Fitting a minibinder to an ABC transporter-related protein

A glutamate sits on a loop of an ABC transporter-related protein from Alicyclobacillus, a negative charge in the greasy company of a phenylalanine, a valine and a tryptophan. This protein is our target, and its partner is a 72-residue minibinder. Every structure here, and every gain, loss or tie in binding, is a computational estimate, not a measurement.

Target sequence: MKPILKLEGVTKVYSSGTRHQMVLRDVNLSVFEGEFLAVVGPSGGGKSTLLNILGCLITPDNGSYFVHGKKVNWKSTRQLSHLRGGVLATVFQGFELVSHWAVSENVEVGLRMRSIPKGKRIQTVIEMLRKVGMVQHIHKYPNELSGGEQQRVAIARALCTDPQVLLADEPTGNLDPENTKEILAIFRNLHEQGKTIVMVTHDMKVAEQAQRVVTLRGGRLESGMGFGASDEYA

Starting binder: MSDKEELRELLMKILDQEFEEKFKGKEEITEEDLEKFRALFVMLQSQLAPDPDLAFELSDEDIERLKKKRKR

Structure prediction before any mutation:
């Protein structure tokens, strides 16, 4: 079976003063269609950088990246725009909502910019809000929402691009335990509906929700001992 | 009022808030910090306005303006 996402020999370096830090070191990773994968590891170990490369938001310094078996050309504005706006969607720990827009307006904006007719936009917004349990708050503003509710709106906004792959960077890191459980349930439901999910987190209780867990340490991926992953030796 | 100018104004408002929150109290902002912040910008733009003709880049001048606002 061919992976939907594949990294081969990926390296990323940042400069800090006179020193260079290799935050990713020869990273090889395959993610399969419909898979829920968690990447765990210590803070500063490269997890966010790895996720941002997978989302085509950061360019690696070396190596190759394949989406649906097609090599990503980091100089192709058209290919990158297609991947970012129609295949891959990233959800960050922060919510990044427009404070003076209602929930519906925050979710609908990408549809409006794609010239989708208003009737279809309203239908799609309701559908996405239903997937995250926020239909009843469609007319509220971000300042009337809890952090968990704001994160649900951000997820709904991301879903409007109809992505095949959802990439989540510490999506529950700002949330209390109850809201964490609810957000994780949303990701599980999306996975059950066929979405591919890659989530980075430092919290092993969050990682347990994934089918497979890999550890990123010192910029390298280690073989994972997943709590939800299949046991190869069983 | 062009769609591109409207999008830029919207994105810069969001980024102003996010820059303030992410770097509040931080004495030094690293190259890695800035590239991750630019990644946030690219993500928002791709979700808000996926048309590449409406896209723009977050310039070094924009970053310097955000830094000056924070130091106030």
């Amino acid at each position: 079976m061919k992976p939907i996402l594949k990294l081969e020999g990926v390296t990323k370096v940042y400069s800090s003063g006179t020193r260079h830090q290799m935050v990713l070191r020869d990273v090889n990773l395959s993610v399969f269609e419909g898979e829920f994968l968690a990447v765990v590891g210590p803070s500063g170990g490269g997890k966010s950088t790895l996720l941002n490369i997978l989302g085509c938001l950061i360019t690696p310094d070396n190596g190759s990246y394949f989406v649906h078996g097609k090599k990503v050309n980091w100089k192709s504005t058209r290919q990158l725009s297609h991947l970012r706006g129609g295949v891959l969607a990233t959800v960050f720990q922060g919510f990044e909502l427009v404070s003076h827009w209602a929930v519906s307006e925050n979710v609908e904006v990408g549809l409006r910019m794609r010239s989708i007719p208003k009737g279809k936009r309203i239908q799609t917004v309701i559908e996405m809000l239903r997937k995250v349990g926020m239909v009843q708050h469609i007319h509220k503003y971000p300042n009337e929402l809890s952090g968990g509710e704001q994160q649900r709106v951000a997820i709904a906004r991301a879903l409007c691009t109809d992505p095949q792959v959802l990439l989540a960077d510490e999506p529950t890191g700002n949330l209390d335990p109850e809201n964490t459980k609810e957000i994780l349930a949303i990701f599980r439901n999306l996975h059950e509906q066929g979405k591919t999910i890659v989530m980075v987190t430092h919290d092993m209780k969050v990682a347990e929700q994934a089918q497979r867990v890999v550890t990123l340490r010192g910029g390298r991926l280690e073989s994972g001992m997943g709590f939800g992953a299949s046991d190869e030796y069983a | 009022m062009s769609d591109k100018e409207e999008l830029r104004e919207l994105l810069m408002k969001i980024l102003d808030q996010e820059f303030e929150e992410k770097f509040k109290g931080k004495e030094e902002i690293t190259e890695e910090d800035l590239e991750k912040f630019r990644a946030l910008f690219v993500m928002l733009q791709s979700q808000l306005a996926p048309d590449p003709d409406l896209a723009f880049e977050l310039s070094d001048e924009d970053i310097e303006r955000l830094k000056k606002k924070r130091k106030r």

The binder's first helix lies against that loop, at target Glu96, Val98 and Trp101. Its second helix runs from target Lys12 and Tyr14, past Leu57, Ile58 and Phe92, to Arg157 and Val109. The binder loop that follows reaches target Arg114.

Each trial mutates the working design, meaning the best binder so far. Mutated residues always belong to the binder, and the residues they touch belong to the target.

Trial 1 changes Lys36 to Leu in the second helix, where the lysine only grazes Ser48, Thr49, Asn52 and Ile58. Is this variant a poorer binder than the starting design?

Result: No, it is predicted to be equivalent, and it is not kept. Leu36 rests against Ser48, and binder Ala39 picks up target Asn52, but these contacts seem to add little.

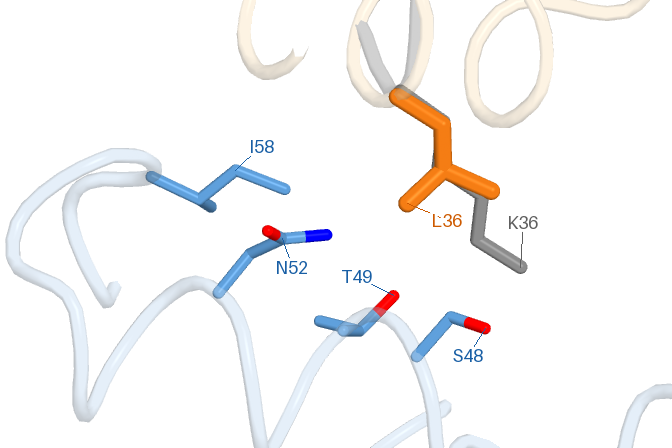
Lys36 to Leu near target Ser48, Thr49, Asn52 and Ile58, with the old side chain gray, the new one orange and target residues blue. These views use one predicted model apiece and draw its polar contacts as dashes; only those that persist from model to model count as bonds in the text.

Trial 2 combines Leu10 to Phe, Glu31 to His, Glu32 to Lys and Lys36 to Ser. Leu10 touches Val98 and Trp101, both glutamates lie against Tyr14, and Glu31 hydrogen-bonds to the Ser15 backbone. If the budget covers only improved binders, does this one qualify?

Result: It doesn't; predicted binding goes down. The binder shifts, Phe10 keeps only Trp101, His31 lacks the hydrogen bond, Lys32 finds no steady partner and Ser36 just brushes Glu96. No single mutation can be blamed.

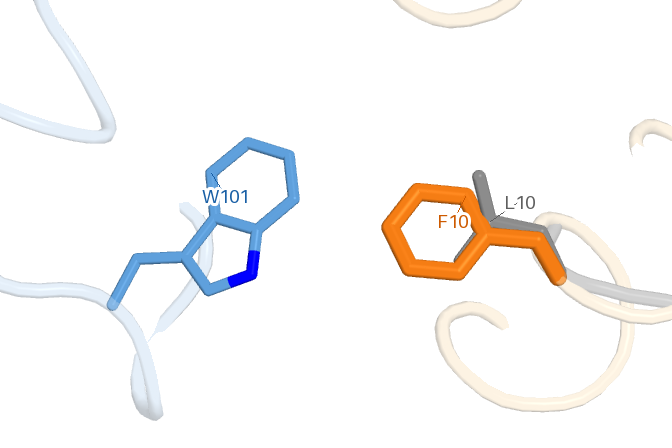
Leu10 to Phe beside target Trp101, with the old binder laid onto the new pose.

Trial 3 makes Leu10 to Ile, Gln47 to Pro, Pro52 to Ser and Ala55 to Glu. Gln47 hydrogen-bonds to Arg157 and the Thr90 backbone and touches Ala158. Leu10 meets Val98 and Trp101, Pro52 meets Ser81, and Ala55 has no steady contact. Does binding get worse or better?

Result: Much worse, by prediction, with no reliable placement of the binder. Proline is a suspect, since it disrupts helices and cannot make glutamine's hydrogen bonds, but it is not tested alone.

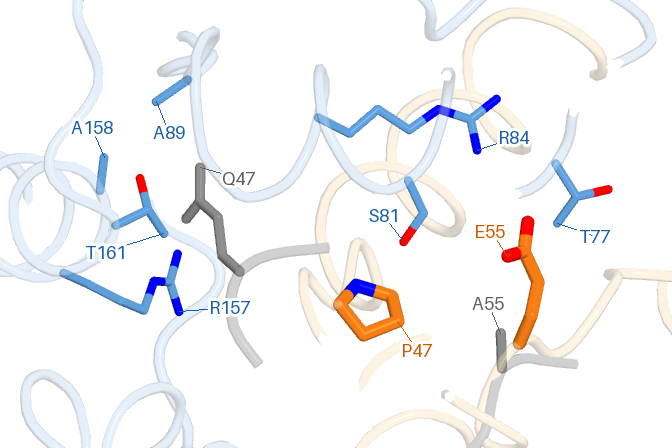
Gln47 to Pro and Ala55 to Glu, laid onto the earlier design's pose, near target Ser81, Arg84, Arg157 and Ala158.

Trial 4 changes Glu32 to Ile, early in the second helix, where the glutamate leans on Tyr14. Does this make a poorer binder than the working design?

Result: Yes, it is predicted to be poorer. Ile32 still touches Tyr14, so the contacts do not explain the loss. The position may prefer a polar side chain.

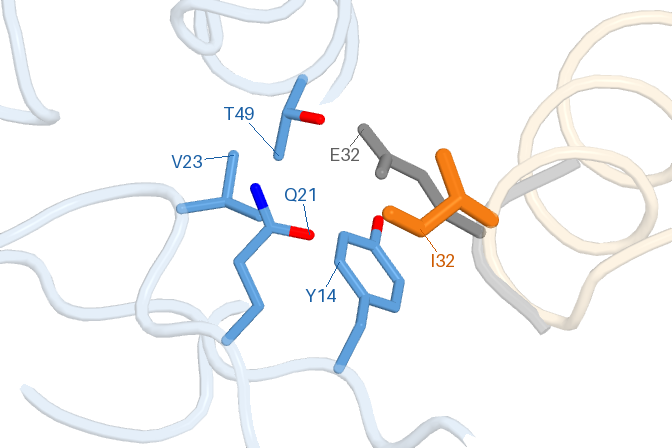
Glu32 to Ile near target Tyr14, Gln21, Val23 and Thr49.

Trial 5 changes Glu35 to Tyr. One helical turn further along, this glutamate forms a salt bridge with Lys12, hydrogen-bonds to Tyr14 and touches Ile58. Does the variant earn a place in a budget reserved for improvements?

Result: It doesn't; computed binding falls. Tyr35 touches all three residues but makes neither polar bond, and the first helix loses contacts with target Glu96 and Val98. Bulk apparently cannot replace the carboxylate's chemistry.

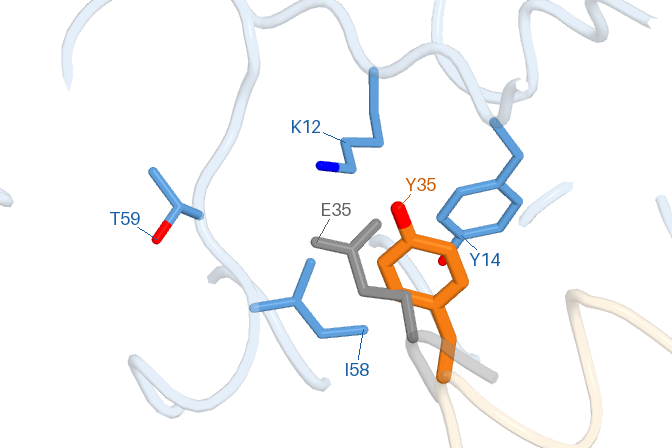
Glu35 to Tyr among target Lys12, Tyr14, Ile58 and Thr59.

Trial 6 changes Leu48 to Met at the end of the second helix, where the leucine touches Val109. Is binding worse or better?

Result: Better, the prediction says, and this becomes the working design. Met48 keeps Val109 and also reaches Trp101, while binder Pro50 gains target Gly110. The longer, flexible, unbranched side chain probably spans this hydrophobic patch more easily.

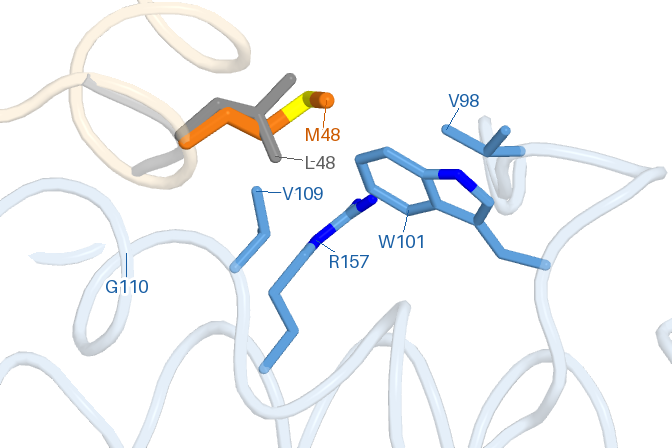
Leu48 to Met near target Val98, Trp101, Val109, Gly110 and Arg157.

Trial 7 combines Leu10 to Asn, Glu35 to Asn, Leu44 to Glu and Ala49 to Val. In the working design, Leu10 touches Trp101, Glu35 bonds to Lys12 and Tyr14, Leu44 lies on Glu96, and Ala49 skims Met113. Is the variant a poorer binder?

Result: Yes, it is predicted to be far poorer, and it settles into no dependable pose. Removing the charge that pairs with target Lys12 and putting an acid beside target Glu96 could both contribute.

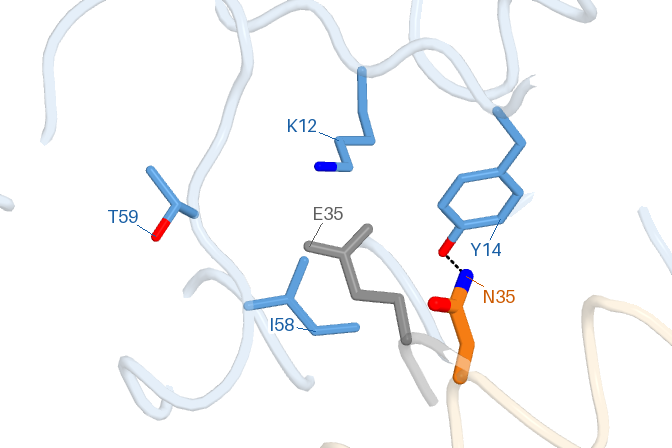
Glu35 to Asn near target Lys12, Tyr14, Ile58 and Thr59.

Trial 8 changes Ala39 to Ser in the middle of the second helix, where the alanine nestles against Leu57 and Ile58. With funds only for tighter binders, does it qualify?

Result: It doesn't; predicted binding drops sharply. Ser39 keeps only Leu57. Binder Glu31 and Glu35 lose their hydrogen bonds to target Ser15 and Tyr14, and binder Ile14 leaves target Glu96. A hydroxyl is probably costly to bury in this snug, oily spot.

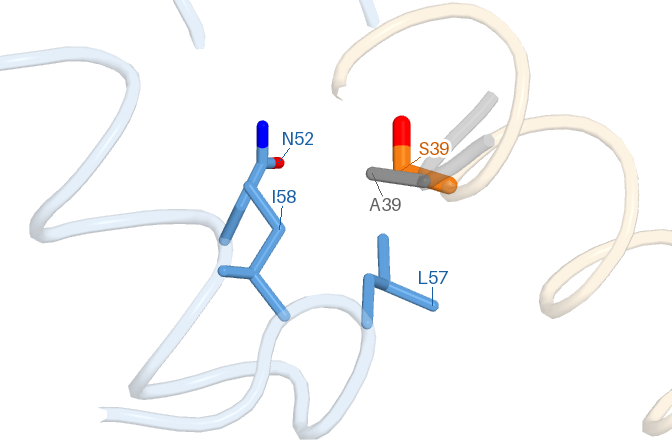
Ala39 to Ser beside target Asn52, Leu57 and Ile58.

Trial 9 changes Glu32 to Arg, reversing the charge that lies against Tyr14. Which way does binding move?

Result: Far downward, as modelled. Arg32 keeps Tyr14, reaches Val23 and hydrogen-bonds to the Gly44 backbone. Other contacts appear too, but binder Met43, Gln47 and Pro50 lose target Thr90, Ala158 and Gly110, respectively. New contacts at one end of the helix may unsettle the other.

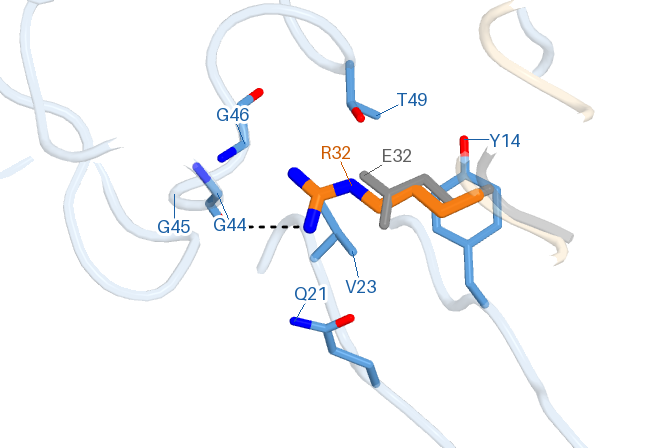
Glu32 to Arg near target Tyr14, Gln21, Val23 and Gly44.

Trial 10 changes Glu35 to Lys, replacing the partner of target Lys12 and Tyr14. Is this a poorer binder than the working design?

Result: Yes, far poorer in the prediction. The binder adopts a different pose, in which Lys35 has no lasting contact. The likely cause is that attraction to target Lys12 has turned into repulsion.

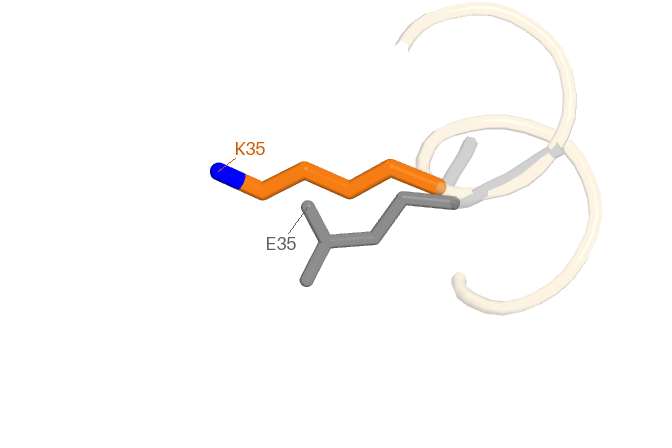
Glu35 to Lys, with the old binder laid onto the new pose.

Trial 11 makes Ile14 to Gln, Glu18 to Ile, Glu32 to Val and Ala39 to Leu. Ile14 and Glu18 both touch Glu96, the latter bringing like charges together. Glu32 meets Tyr14, and Ala39 meets Leu57 and Ile58. Does this set merit money set aside for gains?

Result: It doesn't; expected binding falls steeply, and no trustworthy pose emerges. Leucine may be too large for the space at position 39, though the four effects cannot be separated.

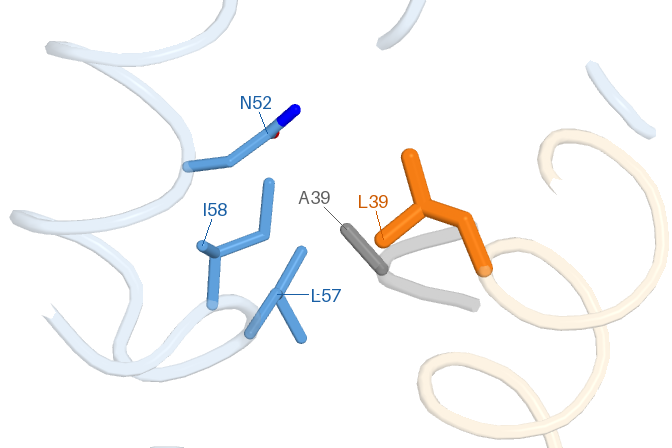
Ala39 to Leu beside target Asn52, Leu57 and Ile58.

Trial 12 changes Leu44 to Gln, where the second helix presses on Glu96. Does binding weaken or strengthen?

Result: It is predicted to weaken. Gln44 keeps the contact and adds a hydrogen bond to the Glu96 backbone, but binder Ile14 loses touch with that residue. One hydrogen bond may not repay the cost of taking an amide out of water.

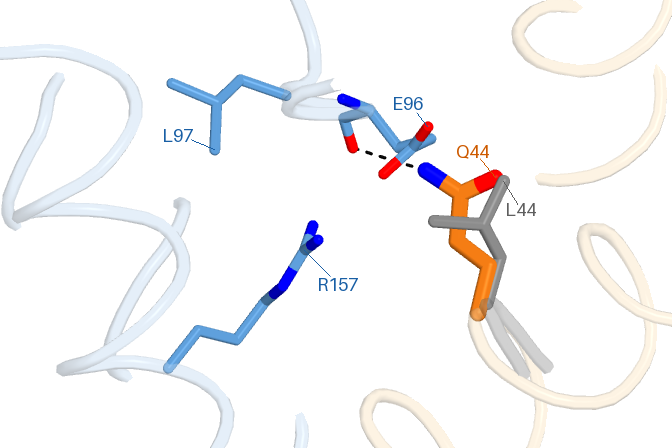
Leu44 to Gln near target Glu96, Leu97 and Arg157.

Trial 13 changes Pro50 to Glu in the loop after the second helix, where the proline rests on Gly110 and Arg114. Is the binder poorer for it?

Result: Yes, by a large predicted margin. Glu50 gains a salt bridge with Arg114 and a backbone hydrogen bond to Ser81, but gives up Gly110. Proline's rigidity and compact fit may matter more than the new bonds.

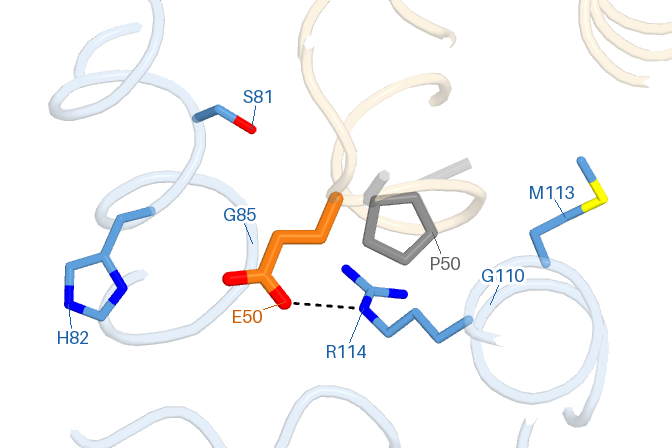
Pro50 to Glu near target Ser81, Gly110, Met113 and Arg114.

Trial 14 combines Leu10 to Glu, Ile14 to Leu, Glu32 to Tyr and Val42 to Met. The first three touch Trp101, Glu96 and Tyr14, respectively, while Val42 sits against Leu57 and Arg84. Does the variant qualify for our improvements-only budget?

Result: It doesn't; modelled binding goes far down. Glu10 keeps Trp101 and hydrogen-bonds to His100, Leu14 moves to Val98, Tyr32 stays on Tyr14, and Met42 loses Leu57. Poorer hydrophobic packing is plausible, but no mutation is isolated.

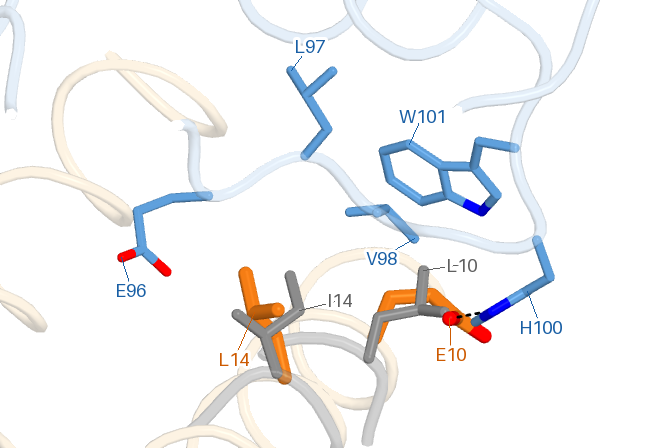
Leu10 to Glu and Ile14 to Leu near target Glu96, Val98, His100 and Trp101.

Trial 15 makes Leu10 to Ile, Leu15 to Met, Lys36 to Leu and Leu40 to Lys. Leu10 touches Trp101, Leu15 has no steady contact, Lys36 skims the surface around Ser48, and Leu40 lies on Phe92 and Glu96. Does binding get worse or better?

Result: Better, by prediction, and all four mutations join Met48 in the working design. Ile10 touches both Val98 and Trp101, Met15 stays off the interface, and Leu36 rests on Ser48. Lys40 keeps both of leucine's contacts and adds a salt bridge with Glu96.

Lysine's greasy stem and charged tip offer an appealing explanation, especially as Leu36 alone was neutral earlier. Still, the credit belongs to the whole set.

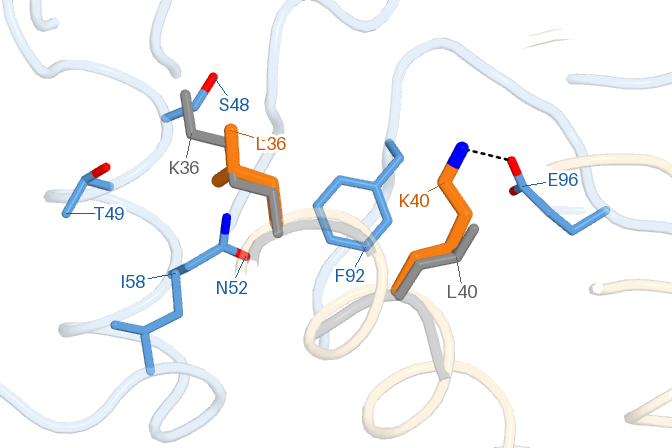
Lys36 to Leu and Leu40 to Lys near target Ser48, Asn52, Phe92 and Glu96.

Trial 16 changes Glu32 to Gln, removing the charge against Tyr14 while keeping the shape. Is this a poorer binder than the working design?

Result: No, it is predicted to be equivalent, and Glu32 stays. Gln32 still touches Tyr14. Taken with the isoleucine and arginine trials, this suggests that the position suits a polar side chain of glutamate's size, with the negative charge optional.

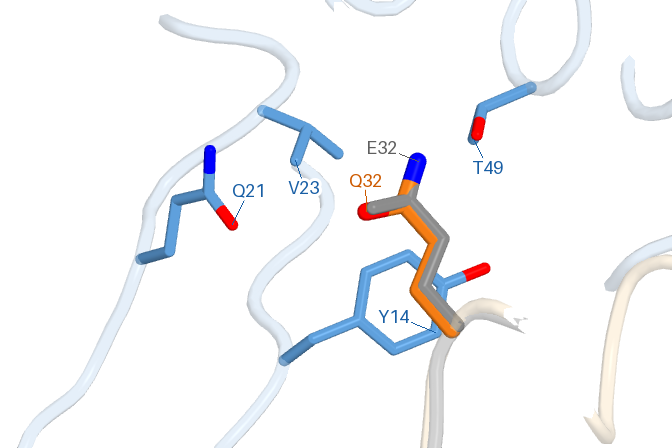
Glu32 to Gln near target Tyr14, Gln21, Val23 and Thr49.

The best design overall comes from trial 15 and is predicted to bind far better than the start, with a confidently modelled interface. It carries Leu10 to Ile, Leu15 to Met, Lys36 to Leu, Leu40 to Lys and Leu48 to Met.

Final binder: MSDKEELREILMKIMDQEFEEKFKGKEEITEEDLELFRAKFVMLQSQMAPDPDLAFELSDEDIERLKKKRKR

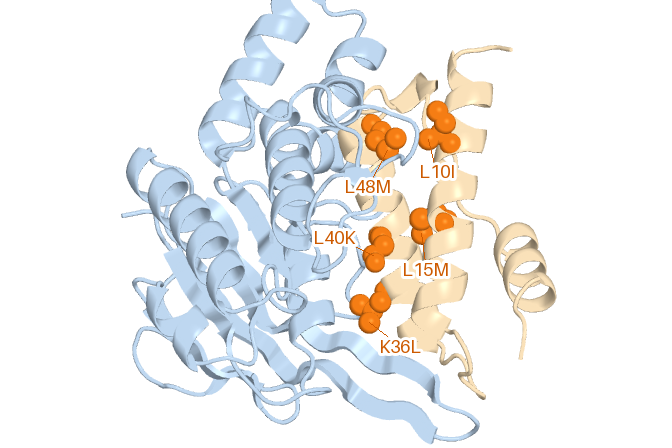
The whole final complex, with the target pale blue, the binder pale orange and side chains that differ from the start as orange spheres.

The predictions favor a binder whose second helix carries the interface. They favor glutamate at binder position 35 for target Lys12 and Tyr14, glutamate or glutamine at 32, and a small nonpolar alanine at 39 against target Leu57 and Ile58. Further along, they prefer leucine at 44, methionine at 48 to span target Trp101 and Val109, and proline at 50. Lysine at 40, facing target Glu96, and isoleucine at 10 are supported only as part of a group. Binder Met43 and Gln47 make central contacts, though neither is tested alone, while position 36 accepts lysine or leucine.

The predictions disfavor tyrosine or lysine at binder position 35, isoleucine or arginine at 32, and polar replacements at 39, 44 and 50. Several of these add a hydrogen bond or salt bridge and still lose predicted affinity, so a new bond seems worth having only when the surrounding fit survives.